# Designing an antibody against a PRC-barrel domain

An arginine projects from a strand of the target, a PRC-barrel domain-containing protein from Halobacteria. It offers a binder both a charged tip to pair with and a long stem to pack against.

Target sequence: MTVELSKGDREKTVVSGNERIGVVTDVRGGRAYVDPEWDNVDEGLRETLDWTEDDDAHTVEESAFATAQNDELRLRSDLF

Starting antibody Fv: VH: EVQLVQSGAEVKKPGSSVKVSCKASGGIFSDYEISWVRQAPGQGLEWMGGIDLDFGTANYAQKFQGRVTITADESTSTAYMELSSLRSEDTAVYYCARRSLISLNDGFKSWGQGTLVTVSS VL: NFMLTQPHSVSESPGKTVTISCTRSSGSISSSGVWWYQQRPGSAPTTVIYRYNKRPSGVPDRFSGSIDSSSNSASLTISGLKTEDEADYYCQSYDLSLKTWVFGGGTKLTVL

In silico complex, binder last:
Amino acid sequence: MTVELSKGDREKTVVSGNERIGVVTDVRGGRAYVDPEWDNVDEGLRETLDWTEDDDAHTVEESAFATAQNDELRLRSDLF
Amino acid sequence: EVQLVQSGAEVKKPGSSVKVSCKASGGIFSDYEISWVRQAPGQGLEWMGGIDLDFGTANYAQKFQGRVTITADESTSTAYMELSSLRSEDTAVYYCARRSLISLNDGFKSWGQGTLVTVSS
Amino acid sequence: NFMLTQPHSVSESPGKTVTISCTRSSGSISSSGVWWYQQRPGSAPTTVIYRYNKRPSGVPDRFSGSIDSSSNSASLTISGLKTEDEADYYCQSYDLSLKTWVFGGGTKLTVL
């Protein structure tokens, strides 16, 4: 079972554990584009997502989400 | 540099239609959403609808559903808003505004100069 | 869908601080971003805050945005108020269920 992303997921909050790590700005090519809340994205999560603050864009693969309910897209806990 | 240039002012009769254009320059066209926002004289801003330029899919405020059509032409980098069955209450300045969907550096830059549409008998 | 309620007007003296509220009628203010626009007479709006508290390049750091979940509201704060800040200010947020944007009614800021 996998989360299927769509354009309808724009402006939903991305969460990891108890942290809001950003907001979805677009979905295309099986990826969510995210505006990060950098204070909430620790070094381990930055490495897992391959995010650097200087990048032009920050994405999360569709397969990295565990759930997509209500206003939230929740990352899988097994991403380390 | 990102710029949005709109078509000129129009005077229309009740019951007719108007089609306003918004030509975008700068950036990759499909990276953006274009919204249409109107402002009646002495009134606030009112969101009418927008179009996702990657997908070409438009969404509309409920108030305008059935009267507004928003389209885009990638080959000319131009978005259009057509409002039908015009009434005197539709007299307003109509703005286009562009929002980046993927690049945070560009997402909040541009409003067009506005297009005055006057509806009078 | 929800409404965003702003005070009709606020006023304050140069050098002081003013706060403009934006209260969401239903659903959480935190469920989607809040944007703030400045509009001077005769001009198109310009963005002063995006997505709660972020400032576009060129906007002075005396403009700030915040959220208060307990009152279900967002606020635009302008410190060190200048006469050029006299304008109309609008908040905007997104309705996730309808996939539509909603503007607040606007606030006229007068600087005396």
């Amino acid at each position: 079972m996998t989360v299927e992303l769509s354009k309808g997921d724009r402006e939903k909050t991305v969460v990891s554990g108890n942290e809001r790590i950003g907001v979805v700005t677009d979905v295309r090519g099986g990826r969510a584009y995210v505006d990060p809340e950098w204070d909430n994205v620790d070094e381990g999560l930055r490495e897992t997502l391959d995010w650097t603050e200087d990048d032009d864009a920050h994405t999360v693969e569709e397969s990295a989400f565990a759930t997509a309910q209500n206003d939230e897209l929740r990352l899988r806990s097994d991403l380390f | 540099e990102v710029q949005l240039v709109q078509s000129g002012a129009e005077v229309k009769k009740p019951g007719s239609s108007v089609k306003v254009s918004c030509k975008a320059s700068g950036g990759i066209f499909s990276d953006y959403e274009i919204s249409w926002v109107r402002q009646a004289p002495g009134q606030g801003l009112e969101w009418m609808g927008g179009i996702d330029l990657d997908f070409g899919t438009a969404n509309y405020a409920q108030k305008f559903q059935g009267r507004v059509t928003i389209t885009a032409d990638e080959s000319t980098s131009t978005a259009y808003m057509e409002l039908s069955s015009l009434r005197s209450e539709d007299t307003a300045v109509y703005y286009c505004a562009r929002r980046s969907l993927i690049s945070l550096n560009d997402g909040f830059k541009s409003w067009g100069q506005g297009t005055l549409v006057t509806v009078s008998s | 869908n929800f409404m965003l309620t702003q005070p009709h007007s606020v006023s304050e003296s140069p050098g002081k601080t003013v706060t403009i509220s934006c209260t969401r009628s239903s659903g959480s203010i935190s469920s989607s971003g809040v944007w703030w626009y400045q509009q001077r007479p005769g001009s198109a709006p310009t963005t002063v805050i995006y997505r709660y508290n972020k400032r576009p390049s060129g906007v002075p750091d005396r403009f700030s945005g915040s959220i208060d979940s307990s009152s279900n509201s967002a606020s635009l704060t302008i410190s060190g108020l200048k006469t050029e800040d006299e304008a109309d200010y609008y908040c905007q947020s997104y309705d996730l269920s309808l996939k539509t944007w909603v503007f607040g009614g606007g606030t006229k800021l007068t600087v005396l």

All structures and binding effects here are computed predictions, not laboratory measurements. Binder residues carry H: (heavy chain) or L: (light chain) and are numbered sequentially along each chain; target residues have no prefix.

Initially, the heavy chain faces the basic K7, R10 and R28, while the light chain faces the acidic E11 and D35. Each mutant is built on the incumbent, the best design so far.

## H:D31I and L:Y94F

Relative to the incumbent, H:D31I with L:Y94F makes the predicted interaction much weaker. H:D31 forms a salt bridge with R28, and L:Y94 rests against E11. The mutant drops a charge and a hydroxyl together and cannot be placed reliably, so their effects are inseparable.

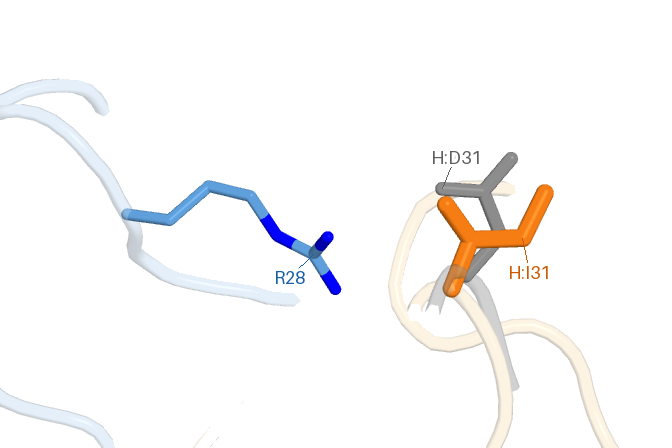
H:D31I near R28, overlaid on the incumbent's pose, with the old side chain gray, the new one orange and the target blue. Only one of the repeated predictions is pictured each time, with dashes for its possible hydrogen bonds; only those that persist from model to model count as bonds in the text.

## H:D52Y and L:K99L

If H:D52Y and L:K99L are introduced, binding is expected to weaken sharply. H:D52 pairs with K7 and R10, while L:K99 hydrogen-bonds to the G8 backbone. The mutant's pose is uncertain, and either loss could be responsible.

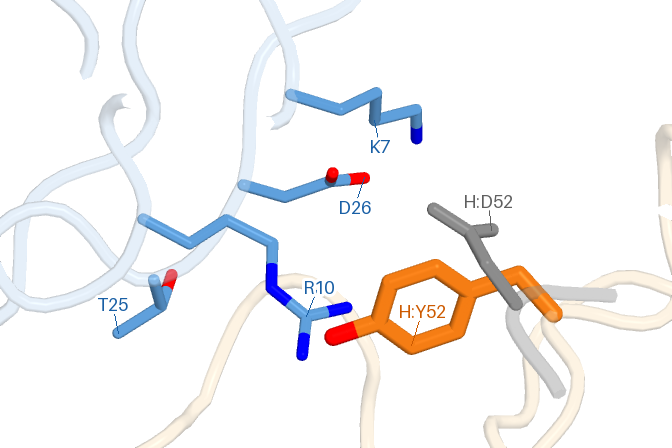
H:D52Y overlaid on the incumbent's pose near K7, R10 and D26.

## H:I102R

The model says H:I102R greatly weakens the interface. This CDR-H3 isoleucine lies against R28 and Y33. No dependable pose emerges, but a longer, positive side chain plausibly fits poorly beside R28.

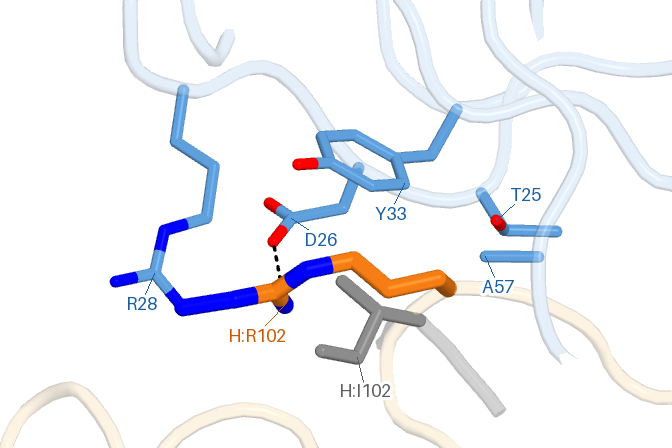
H:I102R with D26, R28 and Y33.

## H:D31E

H:D31E makes the predicted interaction neither stronger nor weaker, so the incumbent stays. The longer glutamate only grazes R28, giving up the CDR-H1 salt bridge. A nearby negative charge may be enough.

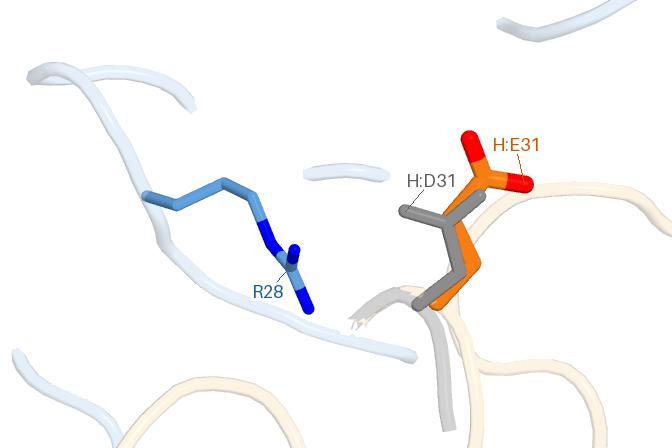
H:D31E beside R28.

## H:I102T and L:S31T

With H:I102T and L:S31T, predicted binding falls steeply, leaving the pose unresolved. Threonine offers R28 and Y33 less nonpolar surface than H:I102 does. L:S31 only brushes E11, T13 and D71, though its mutation may also contribute.

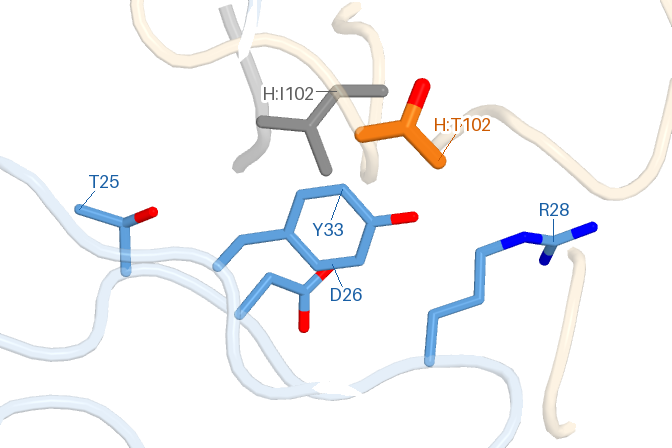
H:I102T with D26, R28 and Y33.

## H:D54T

The model says H:D54T severely weakens the interface. This CDR-H2 aspartate bridges K7 and R28. The mutant has no reliable placement, probably because neutral threonine cannot replace those salt bridges.

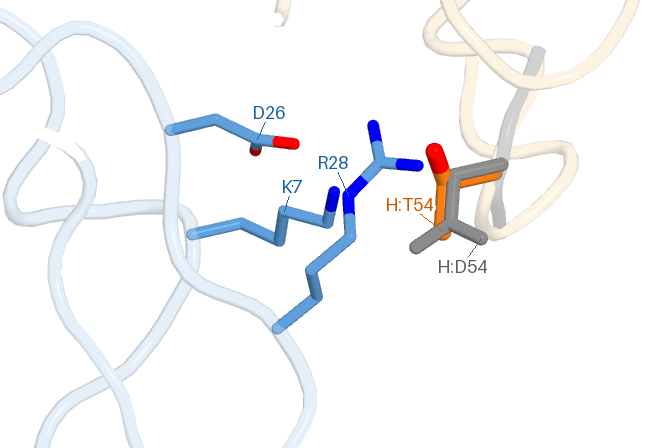
H:D54T overlaid on the incumbent's pose near K7, D26 and R28.

## L:K54H

Against the incumbent, L:K54H makes the computed interaction far weaker. The CDR-L2 lysine pairs with D35 and hydrogen-bonds to the P36 backbone. Histidine's contacts are uncertain, but it is shorter and mostly neutral, which likely suits neither role.

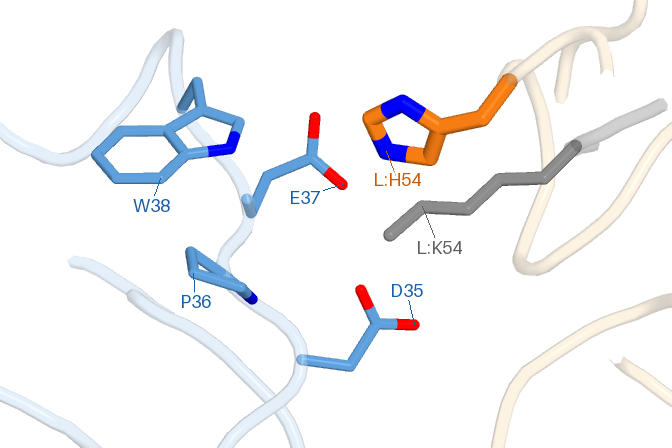
L:K54H with D35, P36 and E37.

## H:L101R and L:W101Y

If H:L101R and L:W101Y enter the binder, expected binding drops greatly. H:L101 lies against D26 and makes a backbone hydrogen bond with T25; L:W101 covers E11. Either packing site might be disturbed, but there is no trustworthy pose to show which.

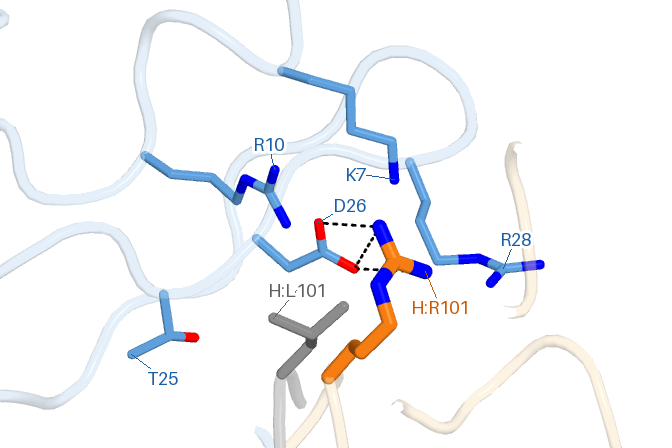
H:L101R with K7, R10, T25, D26 and R28.

## L:R51G

The model says L:R51G weakens the interface drastically and leaves the binder's placement unclear. The arginine forms salt bridges with E11 and D35 and leans on V23. Glycine has no side chain to do either job.

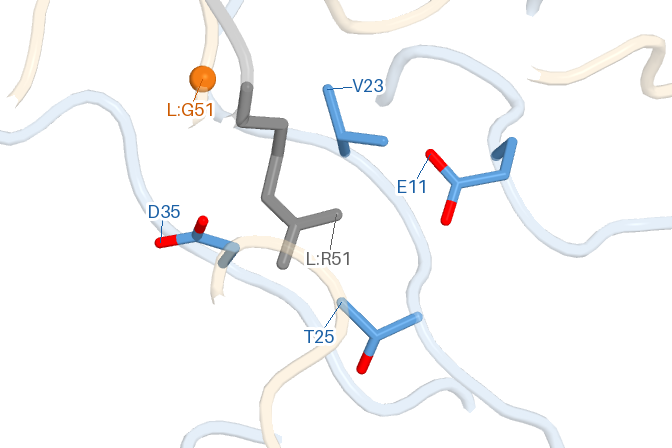
L:R51G overlaid on the incumbent's pose near E11, V23 and D35.

## L:S30N and L:K54N

Together, L:S30N and L:K54N make the predicted interaction much weaker, with no settled pose. L:S30 scarcely reaches R20, whereas L:K54 pairs with D35. Losing that charge would fit the histidine result, although this mutant does not isolate it.

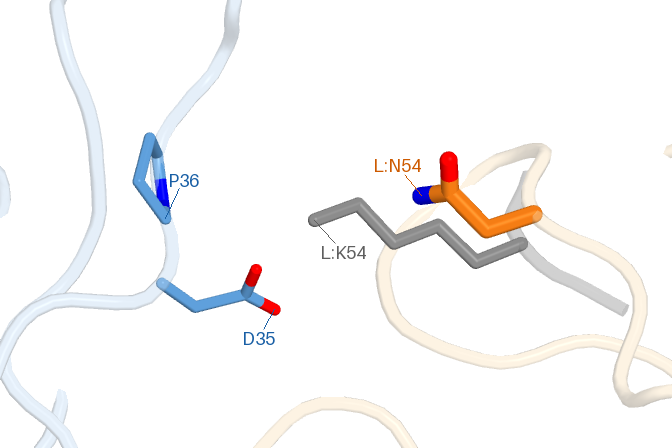
L:K54N overlaid on the incumbent's pose near D35 and P36.

## L:Y52W

If L:Y52W is introduced, binding is predicted to improve. Tyrosine at this CDR-L2 position only skims R20, while tryptophan packs against both R20 and V23. Its larger ring appears to cover strand surface that tyrosine leaves open. This mutant becomes the incumbent.

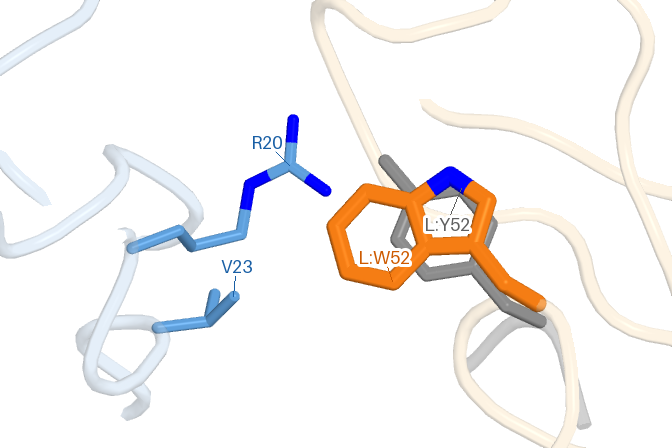
L:Y52W with R20 and V23.

## H:D54L

The model says H:D54L greatly weakens the new incumbent's interface and gives no convincing pose. Leucine resembles aspartate in shape but cannot pair with K7 and R28. As with threonine, missing charge is the likely cause.

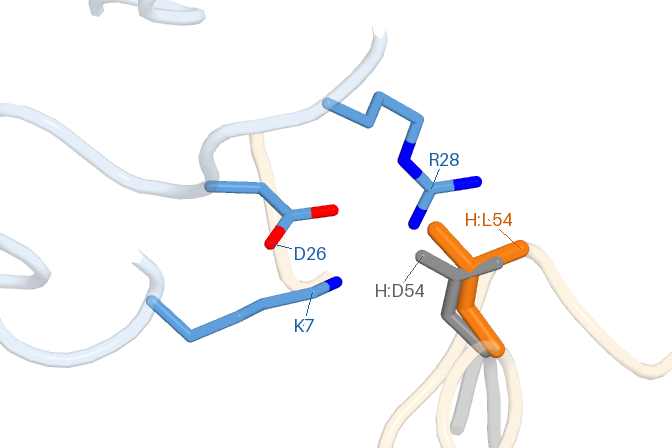
H:D54L overlaid on the incumbent's pose near K7, D26 and R28.

## H:D52I

Relative to the incumbent, H:D52I makes the modelled interaction far weaker. The new contacts are unresolved, but isoleucine cannot keep the salt bridges to K7 and R10. These apparently outweigh any repulsion between H:D52 and nearby D26.

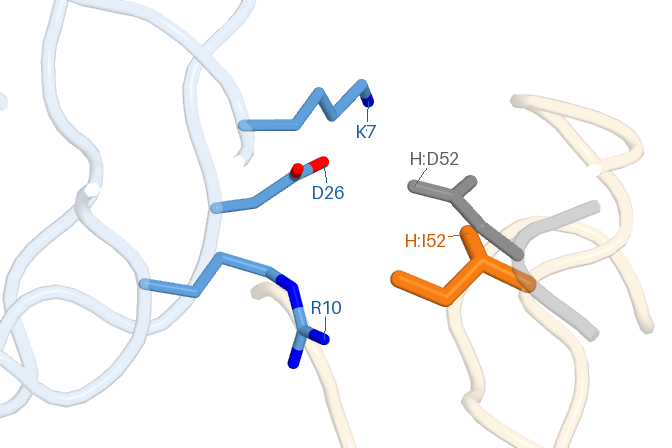
H:D52I with K7, R10 and D26.

## H:D31S

With H:D31S, binding is expected to weaken sharply, and the pose becomes doubtful. Serine is polar but cannot form a salt bridge with R28. Since glutamate is tolerated, charge seems more important here than exact geometry.

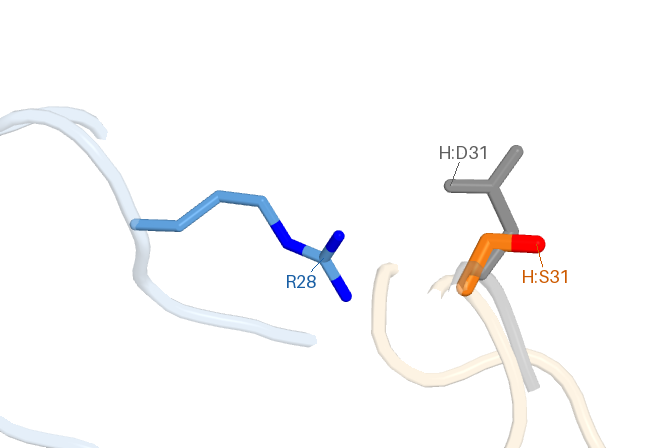
H:D31S overlaid on the incumbent's pose beside R28.

## H:L104S

The model says H:L104S greatly strengthens the interface. Leucine in CDR-H3 rests on D35 and P36. Serine instead hydrogen-bonds to H58 and the V34 backbone, and its own backbone bonds to that of D56. Neighbouring H:S103 also gains a hydrogen bond to D56.

A small polar residue apparently lets the loop settle against groups that leucine cannot satisfy. This mutant, which retains L:Y52W, becomes the incumbent.

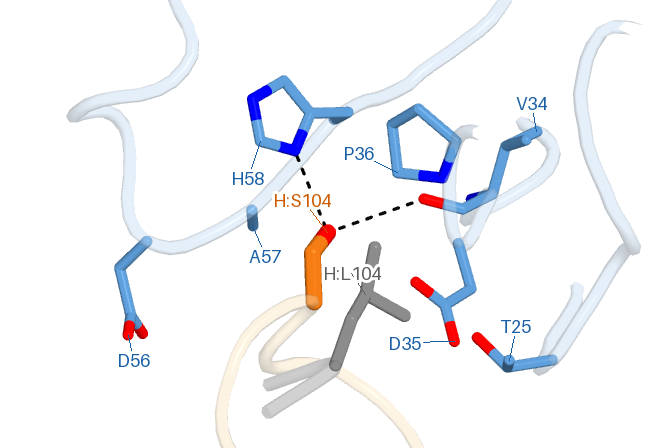
H:L104S with V34, D35, P36, D56 and H58.

## H:N105K and L:K99Y

Compared with the incumbent, H:N105K with L:K99Y makes the predicted interaction stronger. H:N105 hydrogen-bonds to the backbone of target D55; lysine bonds to the backbone of target D54 and packs against that residue, bringing positive charge to an acidic loop. L:K99 by now hardly meets G8, whereas tyrosine lies against it.

Elsewhere, L:W52 gains contact with T13, and H:E33 loses its salt bridge to R10. Neither mutation can take sole credit, and both are carried forward.

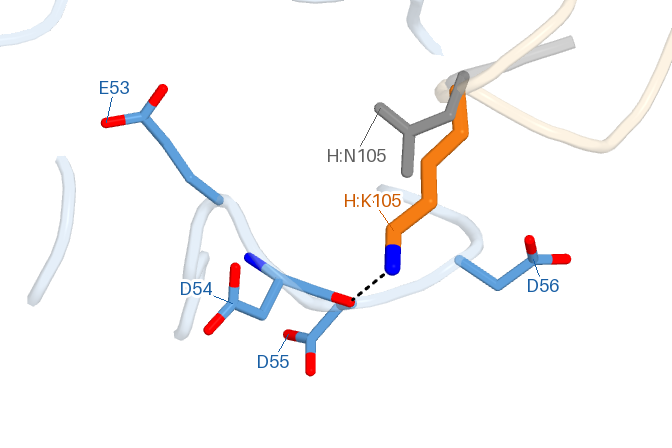
H:N105K with target E53, D54, D55 and D56.

## H:S30D

If H:S30D is introduced, predicted binding stays about the same. Both residues make a backbone hydrogen bond with R28, which may explain why the side chain matters little. The incumbent stays.

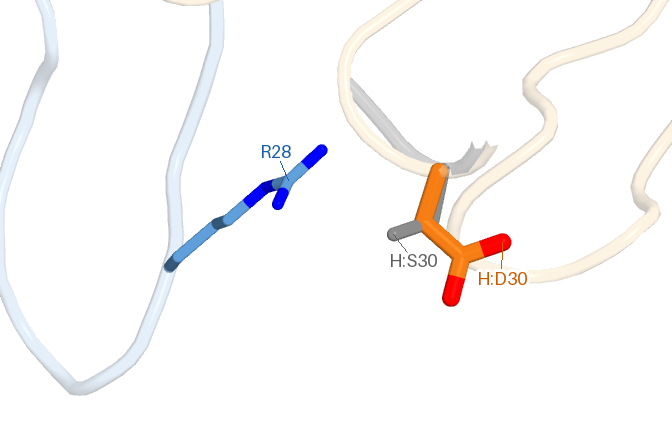
H:S30D beside R28.

## H:F55D

The model says H:F55D leaves the interface about as strong as before. Aspartate packs against K7 as phenylalanine does, and the salt bridge between H:E33 and R10 returns. The aromatic ring seems dispensable, but the mutation is not kept.

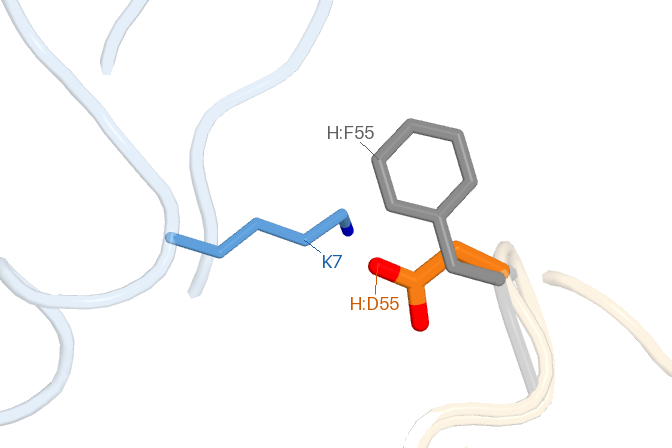
H:F55D beside K7.

## What the predictions favor

The best design in this series carries L:Y52W, H:L104S, H:N105K and L:K99Y. Its interface is confidently modelled, and its predicted binding is far better than the starting design's.

Final sequence: VH: EVQLVQSGAEVKKPGSSVKVSCKASGGIFSDYEISWVRQAPGQGLEWMGGIDLDFGTANYAQKFQGRVTITADESTSTAYMELSSLRSEDTAVYYCARRSLISSKDGFKSWGQGTLVTVSS VL: NFMLTQPHSVSESPGKTVTISCTRSSGSISSSGVWWYQQRPGSAPTTVIYRWNKRPSGVPDRFSGSIDSSSNSASLTISGLKTEDEADYYCQSYDLSLYTWVFGGGTKLTVL

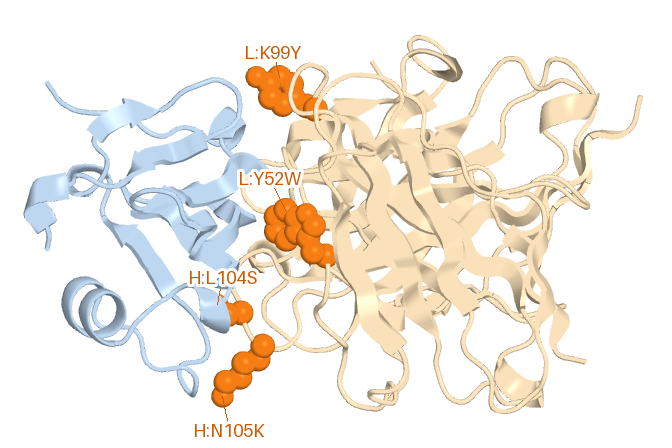
The final complex, with the target pale blue, the binder pale orange and side chains that differ from the start as orange spheres.

The predictions favor matching charge on both sides of the site. The basic K7, R10 and R28 call for aspartates at H:52 and H:54 and either acidic residue at H:31. The acidic E11 and D35 call for long, positive side chains, supplied by L:R51 and L:K54.

Around these anchors, the favored residues are a nonpolar isoleucine at H:102 against R28 and Y33, a broad aromatic at L:52 over R20 and V23, and a small hydrogen-bonding residue at H:104 near V34 and H58. H:K105 and L:Y99 are supported as a pair. H:30 and H:55 accept aspartate without predicted gain.

The predictions argue against neutralizing the charged anchors, placing arginine at H:102, or putting a bulky leucine at H:104, where the target offers hydrogen bonds.